# Side-chain swaps in a minibinder against an ATP-binding cassette domain

The starting design, a 63-residue minibinder, sat against an ATP-binding cassette domain-containing protein from Pseudomonadota.

Target sequence: MIEATHLYKHFGALTAVRDVSLRAADGRITGLLGPNGAGKSTTLRMLYTVLRPDAGDALIDGHSTVRSPLQAARRLGVLTHGAAIYPNLTARENILYFGALHGLTRAAARERAAELVGLLEMEEFADRRAKGFSQGERVKTALARALVHRPRNLVLDEPTNGLDVIAVRALRRLSRRPSLL

Starting design: MKRKRNEDAPSPVNLKNIILMVMPIPQGMSEEDAKKEFKKKLKEIVGDDDDDVKIDVYVLRRR

Backbone model:
């Protein structure tokens, strides 16, 4: 669960976020909509713990982004706008690198990457360098990377097409229905 | 490598929680229309089981 309460953020005289409260409840899809300049990206950066609010707080599974930012970040996977991945690494290597950043052992990261490669049907391109990937291949790589540390919460920042939404839908269903075999 | 059907295997992903999607409102579209369009598109994309999908929408306003 993500709970933002009375978030404020100023940059000089500009009020980028003014009194934003939202609740992204478990088992639901939550949309944050607004025109450009409404504070969507600034609100998300406060949730990612990249930007400190001037007032208010946000909780990710009960962990304050202000008081316990590392704990909050561990509960969150992020697919950022543009889905930037490392083009000189393979898709698998992109996933492993982020596994290491989140403190997974090499063995744990390899096992997790293999799981994600299977789930996202990445077998045919997982060991190719990401340079020249199609948009679909890049999105799957970025999504696998966002999921490597097993977050319970996922943020999609301005998803570029329906493919990333379809992939997330499939993963959400798999989370609800454990393997029957 | 697909996971074989092993009933004892843990779920590989635990996303029964939150998907927060951030979307712009197109210029000239009202908030009410933007909410309807978001819900409609999302249900079309995920909606083979849309009776089970609960959708909430928040709209930020420029202040």

The binder's first strand (residues 18–24) was hydrogen-bonded through its backbone between target segments 30–34 and 154–158. Its second strand ran along target residues 29–33, and its main helix lay against the target's Ile29, Leu33 and Val165. All structures and binding effects described here were computed, and none is an experimental finding. Each variant carried swaps in the binder and was compared with the best design so far, called the reference.

## 1. Positions 1 and 4

With arginine in place of Met1 and phenylalanine in place of Lys4, predicted affinity was maintained. Position 1 had no lasting target contact in either form, and Phe4 only grazed the target's Arg173, so these loop residues probably contributed little. The starting design remained the reference.

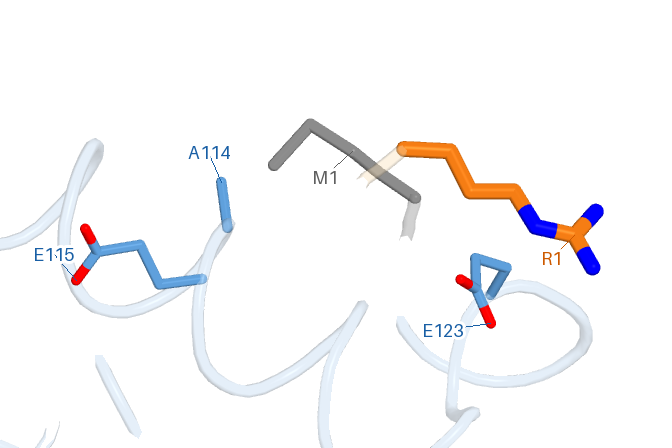
Arginine in place of Met1, with the old side chain gray, the new one orange and target Ala114, Glu115 and Glu123 blue. Here and below, any dashes link polar atoms that lie close in one sampled model; some don't hold up in repeat predictions, and the text doesn't count them.

## 2. Positions 7 and 58

For glutamine in place of Glu7 and histidine in place of Tyr58, the model indicated unaltered binding. Position 7 stayed clear of the target. On the second strand, His58 lost tyrosine's contact with target Thr30 and its hydrogen bond to the backbone of target Arg23, but preserved the strand pairing, which may have mattered more. Neither swap was kept.

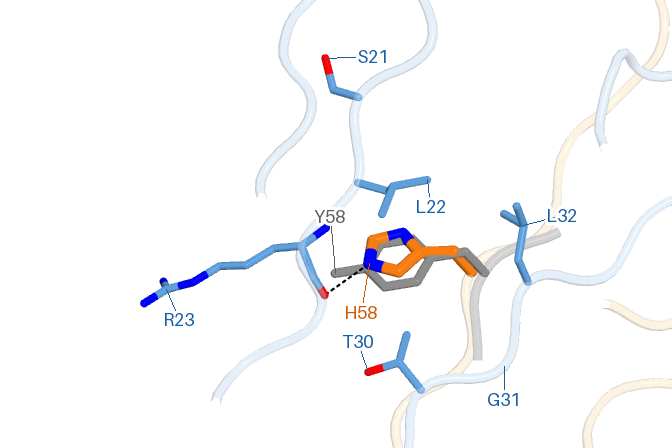
Histidine in place of Tyr58, with target Leu22, Arg23 and Thr30.

## 3. Positions 12 and 61

With arginine in place of Pro12 and asparagine in place of Arg61, the binder was expected to bind about as tightly. Arg12 gained a salt bridge to target Glu115 but lost proline's backbone hydrogen bond to target Arg150, possibly an even trade. Loop position 61 lost only a glancing contact. The reference stood.

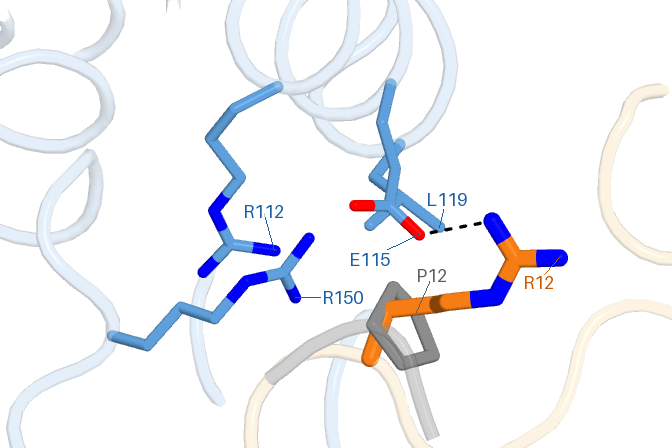
Arginine in place of Pro12, with target Arg112, Glu115 and Arg150.

## 4. Positions 6, 14 and 55

In the variant with tyrosine in place of Asn6, aspartate in place of Asn14 and alanine in place of Ile55, the modelled interaction was preserved. All three original residues had merely brushed the target, leaving little to lose. Tyr6 found no partner, Asp14 stayed marginal, and Ala55 made a backbone hydrogen bond to target Arg28. None was retained.

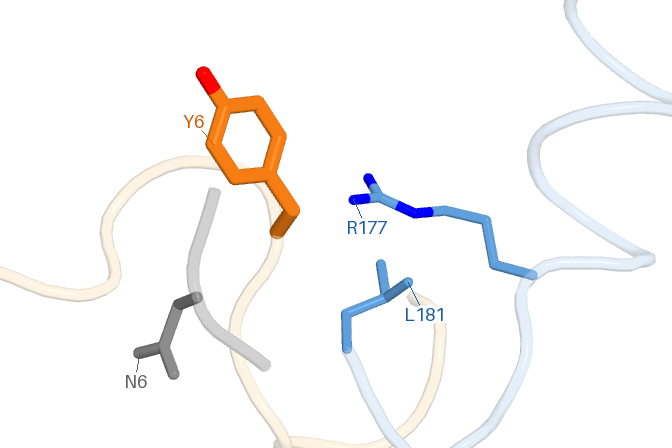
Tyrosine in place of Asn6, with the old binder overlaid on the new pose, and target Arg177 and Leu181.

## 5. Positions 17, 21 and 45

For tryptophan in place of Asn17, valine in place of Met21 and leucine in place of Ile45, predicted binding was higher. Just ahead of the first strand, Asn17 had rested against the target's charged Asp26 and Arg152, whereas Trp17 reached its Leu147, Leu154, Leu171 and Leu174. Val21 exchanged target Ile29 for Pro159, and Leu45, on the helix, added target Asp164 and Val168.

Covering a leucine-rich patch with a large aromatic ring was a plausible source of the gain, although no swap was tested alone. This variant became the reference.

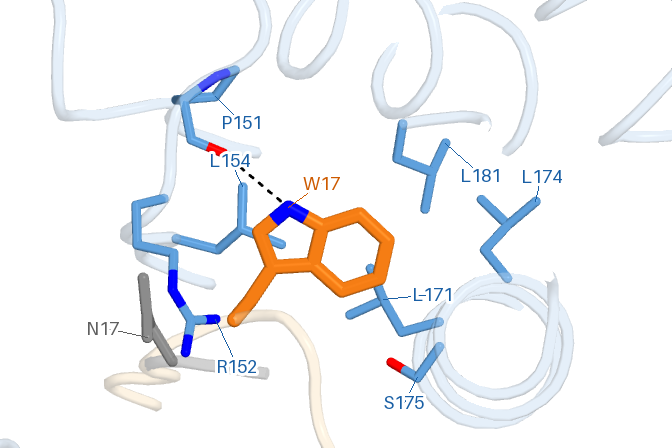
Tryptophan in place of Asn17, with target Arg152, Leu154, Leu171 and Leu174.

## 6. Positions 21, 61 and 63

According to the structural model, asparagine in place of Val21, glutamate in place of Arg61 and tyrosine in place of Arg63 decreased binding. The pose shifted, and Asn21 lost valine's contacts with target Leu156 and Pro159 and its backbone bond to target Thr30. Tyr63 gave up arginine's hydrogen bonds to the backbone of target Thr15 and Gly37, while position 61 remained peripheral. Either loss could have contributed, and the swaps were discarded.

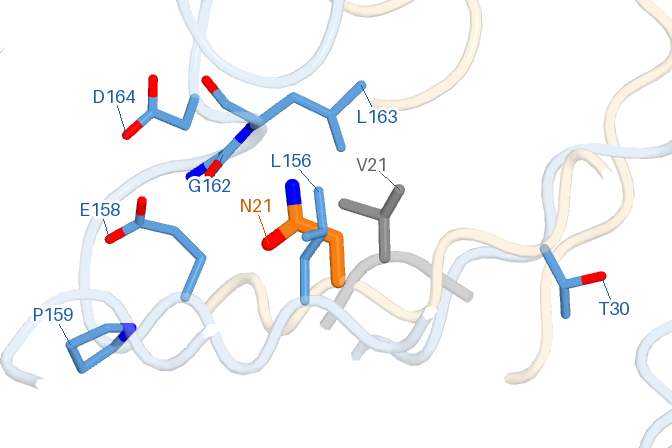
Asparagine in place of Val21, with target Thr30, Leu156 and Pro159.

## 7. Positions 15, 24 and 25

With phenylalanine in place of Leu15, leucine in place of Pro24 and asparagine in place of Ile25, predicted affinity fell sharply. Phe15 moved from target Ile29 and Arg172 to Pro178. At the end of the first strand, Leu24 left target Glu158 for Asn36, and Asn25 no longer reached target Pro35. Removing a rigid proline and its nonpolar neighbour may have loosened the strand's exit. The reference was unchanged.

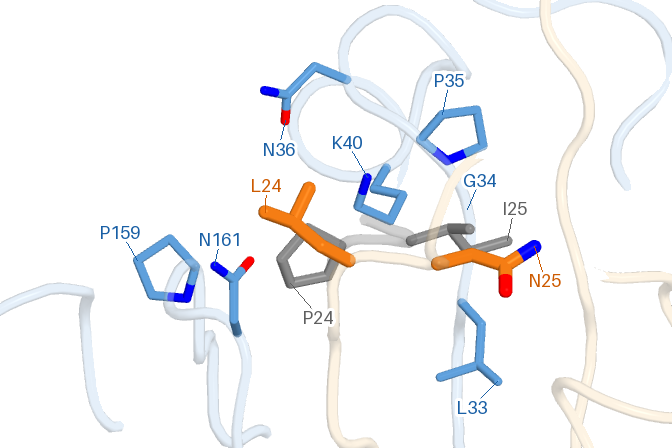
Leucine in place of Pro24 and asparagine in place of Ile25, with target Leu33, Gly34, Pro35 and Asn36.

## 8. Positions 34 and 63

For valine in place of Ala34 and alanine in place of Arg63, the model indicated severely impaired binding. The terminal Arg63 had stretched along target residues 14–16 and hydrogen-bonded to the backbone of target Thr15 and Gly37; alanine only rested against Thr15. This may have removed an anchor. Val34, like alanine, scarcely met target Leu33, though its branched side chain could have strained the binder's helix. Both swaps were dropped.

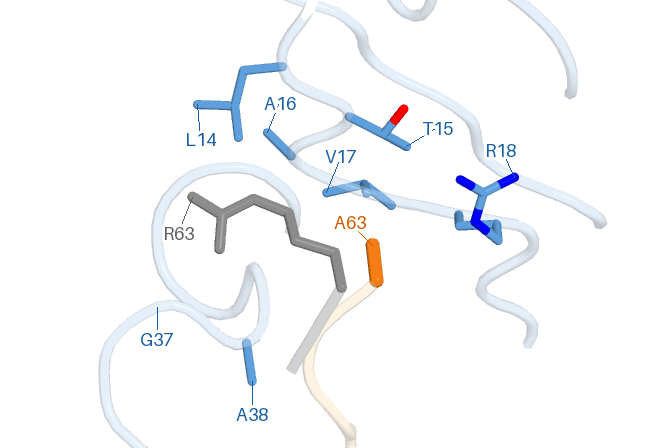
Alanine in place of Arg63, with target Leu14, Thr15, Ala16 and Gly37.

## 9. Positions 10 and 56

With arginine in place of Pro10 and glutamine in place of Asp56, the binder was expected to bind about as tightly. Loop residue Arg10 only skimmed target Arg176. Gln56 lost the salt bridge to target Arg28 but still lay against it and held its strand pairing, suggesting that the charge was dispensable. The reference stayed.

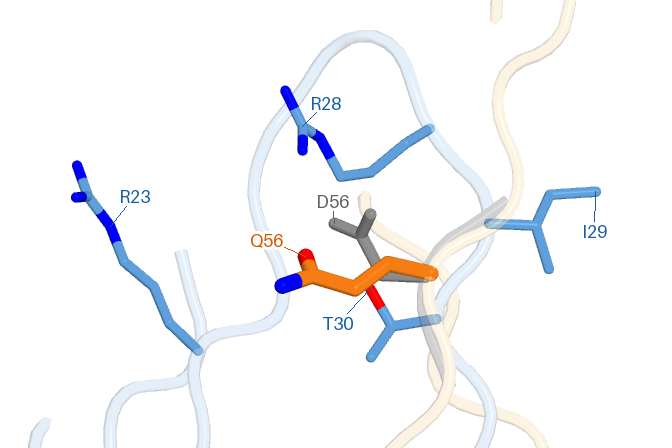
Glutamine in place of Asp56, with target Arg28, Ile29 and Thr30.

## 10. Positions 9, 16 and 22

In the variant with histidine in place of Ala9, tryptophan in place of Lys16 and isoleucine in place of Val22, the modelled interaction was weakened. Position 9 made no lasting contact, and Ile22 met the same target residues as valine, including Leu32, Lys40 and Leu44. Trp16 left target Arg152 and Ser175 for Asp26, while the binder's Trp17 lost target Leu174. Extra bulk may have disturbed the fit, but the contacts gave no clear cause. The variant was set aside.

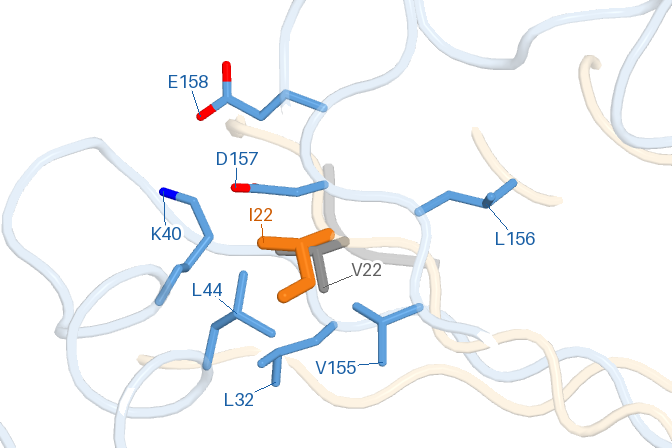
Isoleucine in place of Val22, with target Leu32, Lys40 and Leu44.

## 11. Positions 10, 58 and 60

For leucine in place of Pro10 and phenylalanine in place of both Tyr58 and Leu60, predicted binding was lower. Position 10 remained unengaged. Phe58 lacked the hydrogen bond to target Arg23, a loss tolerated with histidine. Phe60 reached further, to target Leu22 and Thr43, yet the binder's Trp17 lost target Leu147 and Pro151. The larger ring at position 60 may have altered the binder's seating. Nothing was carried forward.

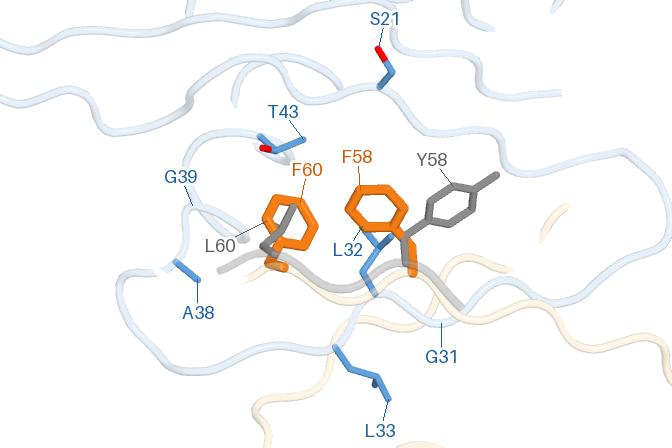
Phenylalanine in place of Leu60 and Tyr58, with target Ser21, Leu32, Ala38 and Thr43.

## 12. Positions 24, 54 and 62

According to the structural model, leucine in place of Pro24 and proline in place of both Lys54 and Arg62 decreased binding. Leu24 again left target Glu158, this time for Pro35 and Asn36. Pro54 reproduced lysine's contacts, but Pro62 lost the hydrogen bond to the backbone of target Asn36. The recurrence of Leu24 in a predicted decline suggested a preference for proline there, without isolating it. The reference was retained.

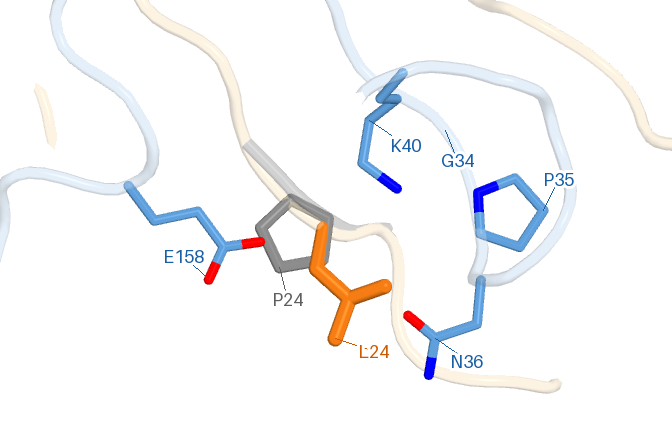
Leucine in place of Pro24, with target Pro35, Asn36 and Glu158.

## 13. Positions 16 and 18

With glutamate in place of Lys16 and serine in place of Ile18, predicted affinity increased. Ser18, at the start of the first strand, shed isoleucine's contacts with target Met1 and residues 24–26 and hydrogen-bonded to target Asn153. Glu16 moved from target Arg152 and Ser175 to Gly27, while the binder's Trp17 and Ile19 gained backbone bonds to target Gly27 and Arg28. A smaller side chain may have let the strand settle, and removing a positive charge near target arginines may also have helped. This variant became the reference.

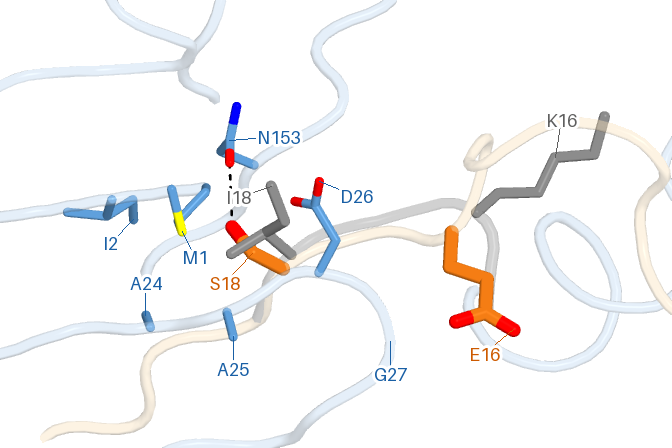
Serine in place of Ile18 and glutamate in place of Lys16, with target Ala24, Asp26, Gly27 and Asn153.

## 14. Positions 21 and 53

For asparagine in place of Val21 and threonine in place of Val53, the model indicated greatly impaired binding. Both kept valine's partners: target Thr30, Leu32, Leu156 and Pro159 for Asn21, and target Ile29 for Thr53. Their contacts therefore did not explain the drop. Polar groups pay to shed water against nonpolar surfaces, a cost that would fit both variants carrying Asn21. Neither swap was adopted.

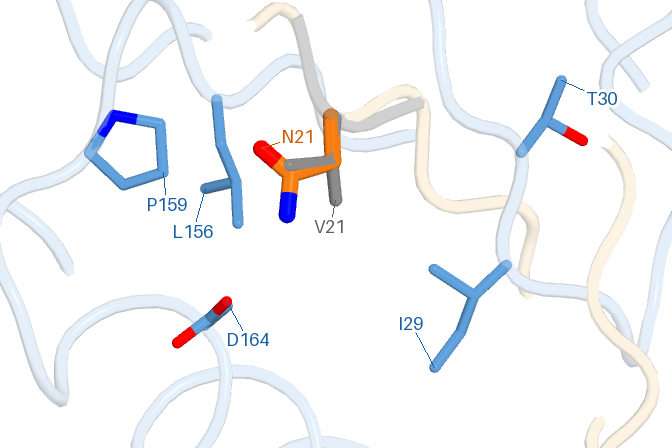
Asparagine in place of Val21, with target Thr30, Leu156 and Pro159.

## 15. Positions 11, 20 and 27

With alanine in place of both Ser11 and Gln27, and methionine in place of Leu20, the binder was expected to bind about as tightly. The two loop positions had no lasting contact before or after. Met20 traded target Ala24 and Thr30 for Leu32 while keeping its strand pairing, apparently an adequate hydrophobic substitute. The reference did not change.

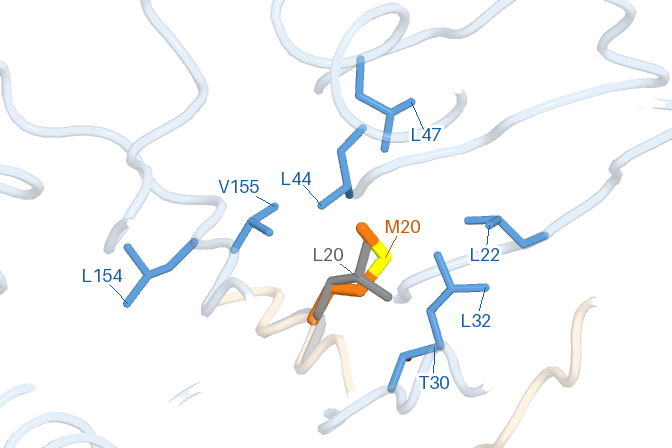
Methionine in place of Leu20, with target Thr30, Leu32 and Val155.

## 16. Positions 46 and 50

In the variant with phenylalanine in place of Val46 and valine in place of Asp50, the modelled interaction was strengthened. On the main helix, Val46 had met target Arg172, whereas Phe46 spanned the target's nonpolar Ile29 and Val168. Val50 grazed target Ile29, where aspartate had made no lasting contact, and the binder's Glu16 gained salt bridges to target Arg152 and Arg177. Better hydrophobic coverage probably contributed, and both swaps entered the reference.

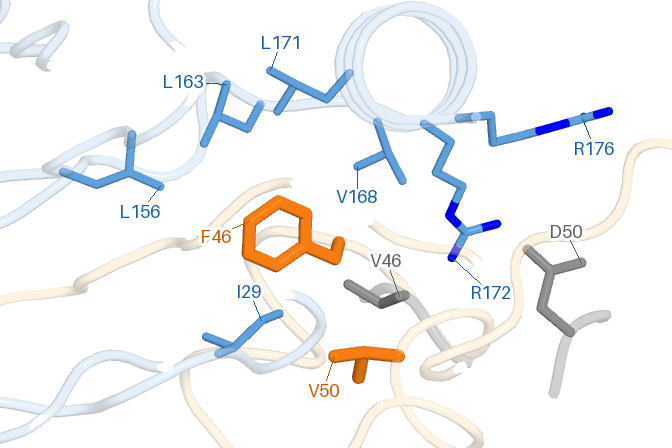
Phenylalanine in place of Val46 and valine in place of Asp50, with target Ile29, Val168 and Arg172.

## 17. Positions 19 and 20

For leucine in place of Ile19 and methionine in place of Leu20, predicted binding was steady. Leu19 added target Leu154 but lost a backbone bond to target Arg28, and Met20 again left target Ala24. Both remained hydrophobic and paired within the sheet, which may have sufficed. The swaps were not kept.

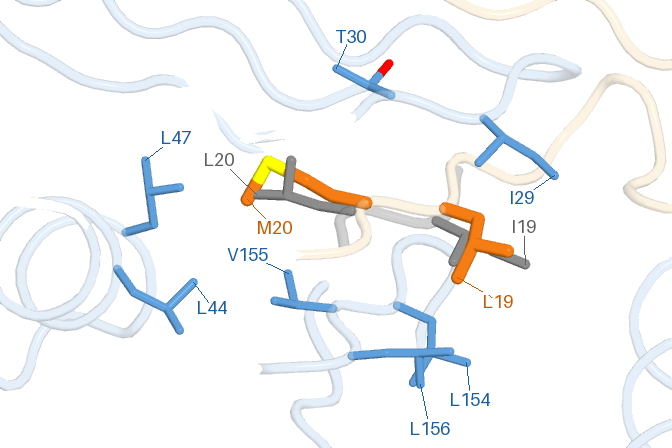
Methionine in place of Leu20 and leucine in place of Ile19, with target Ile29, Thr30, Leu154 and Leu156.

## The resulting design and the target's preferences

The best design was variant 16: MKRKRNEDAPSPVNLEWSILVVMPIPQGMSEEDAKKEFKKKLKELFGDDVDDVKIDVYVLRRR

It differed from the start by Glu16, Trp17, Ser18, Val21, Leu45, Phe46 and Val50. Its predicted binding was far better, and its interface was modelled with confidence.

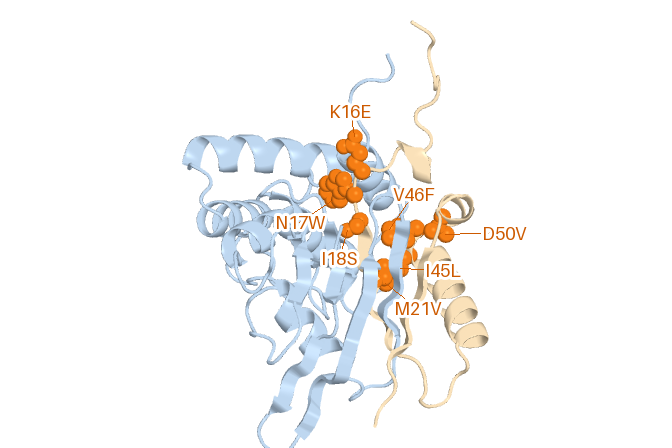
The whole final complex, with the target pale blue, the binder pale orange and the side chains that differ from the start as orange spheres.

Because swaps came in groups, individual preferences remained inferences. The predictions favored a binder whose strands, at positions 18–24 and 56–60, paired with the target's backbone and offered moderately sized hydrophobic side chains at 19–22 and 60. They also favored large aromatics at 17, against the target's leucine patch, and at 46, across its Ile29 and Val168, with nonpolar residues at 45, 50 and 53. At the strand entrance, an acidic residue at 16 and a small polar one at 18 suited the target's Arg152 and Asn153.

Binder Pro24, Ile25, Arg62 and Arg63 appeared worth preserving, whereas the N-terminal loop, the charge at 56 and the hydroxyl at 58 seemed to matter little. The predictions argued against asparagine at 21 and leucine at 24 and, less firmly, against added bulk at 16, 22, 34 and 60.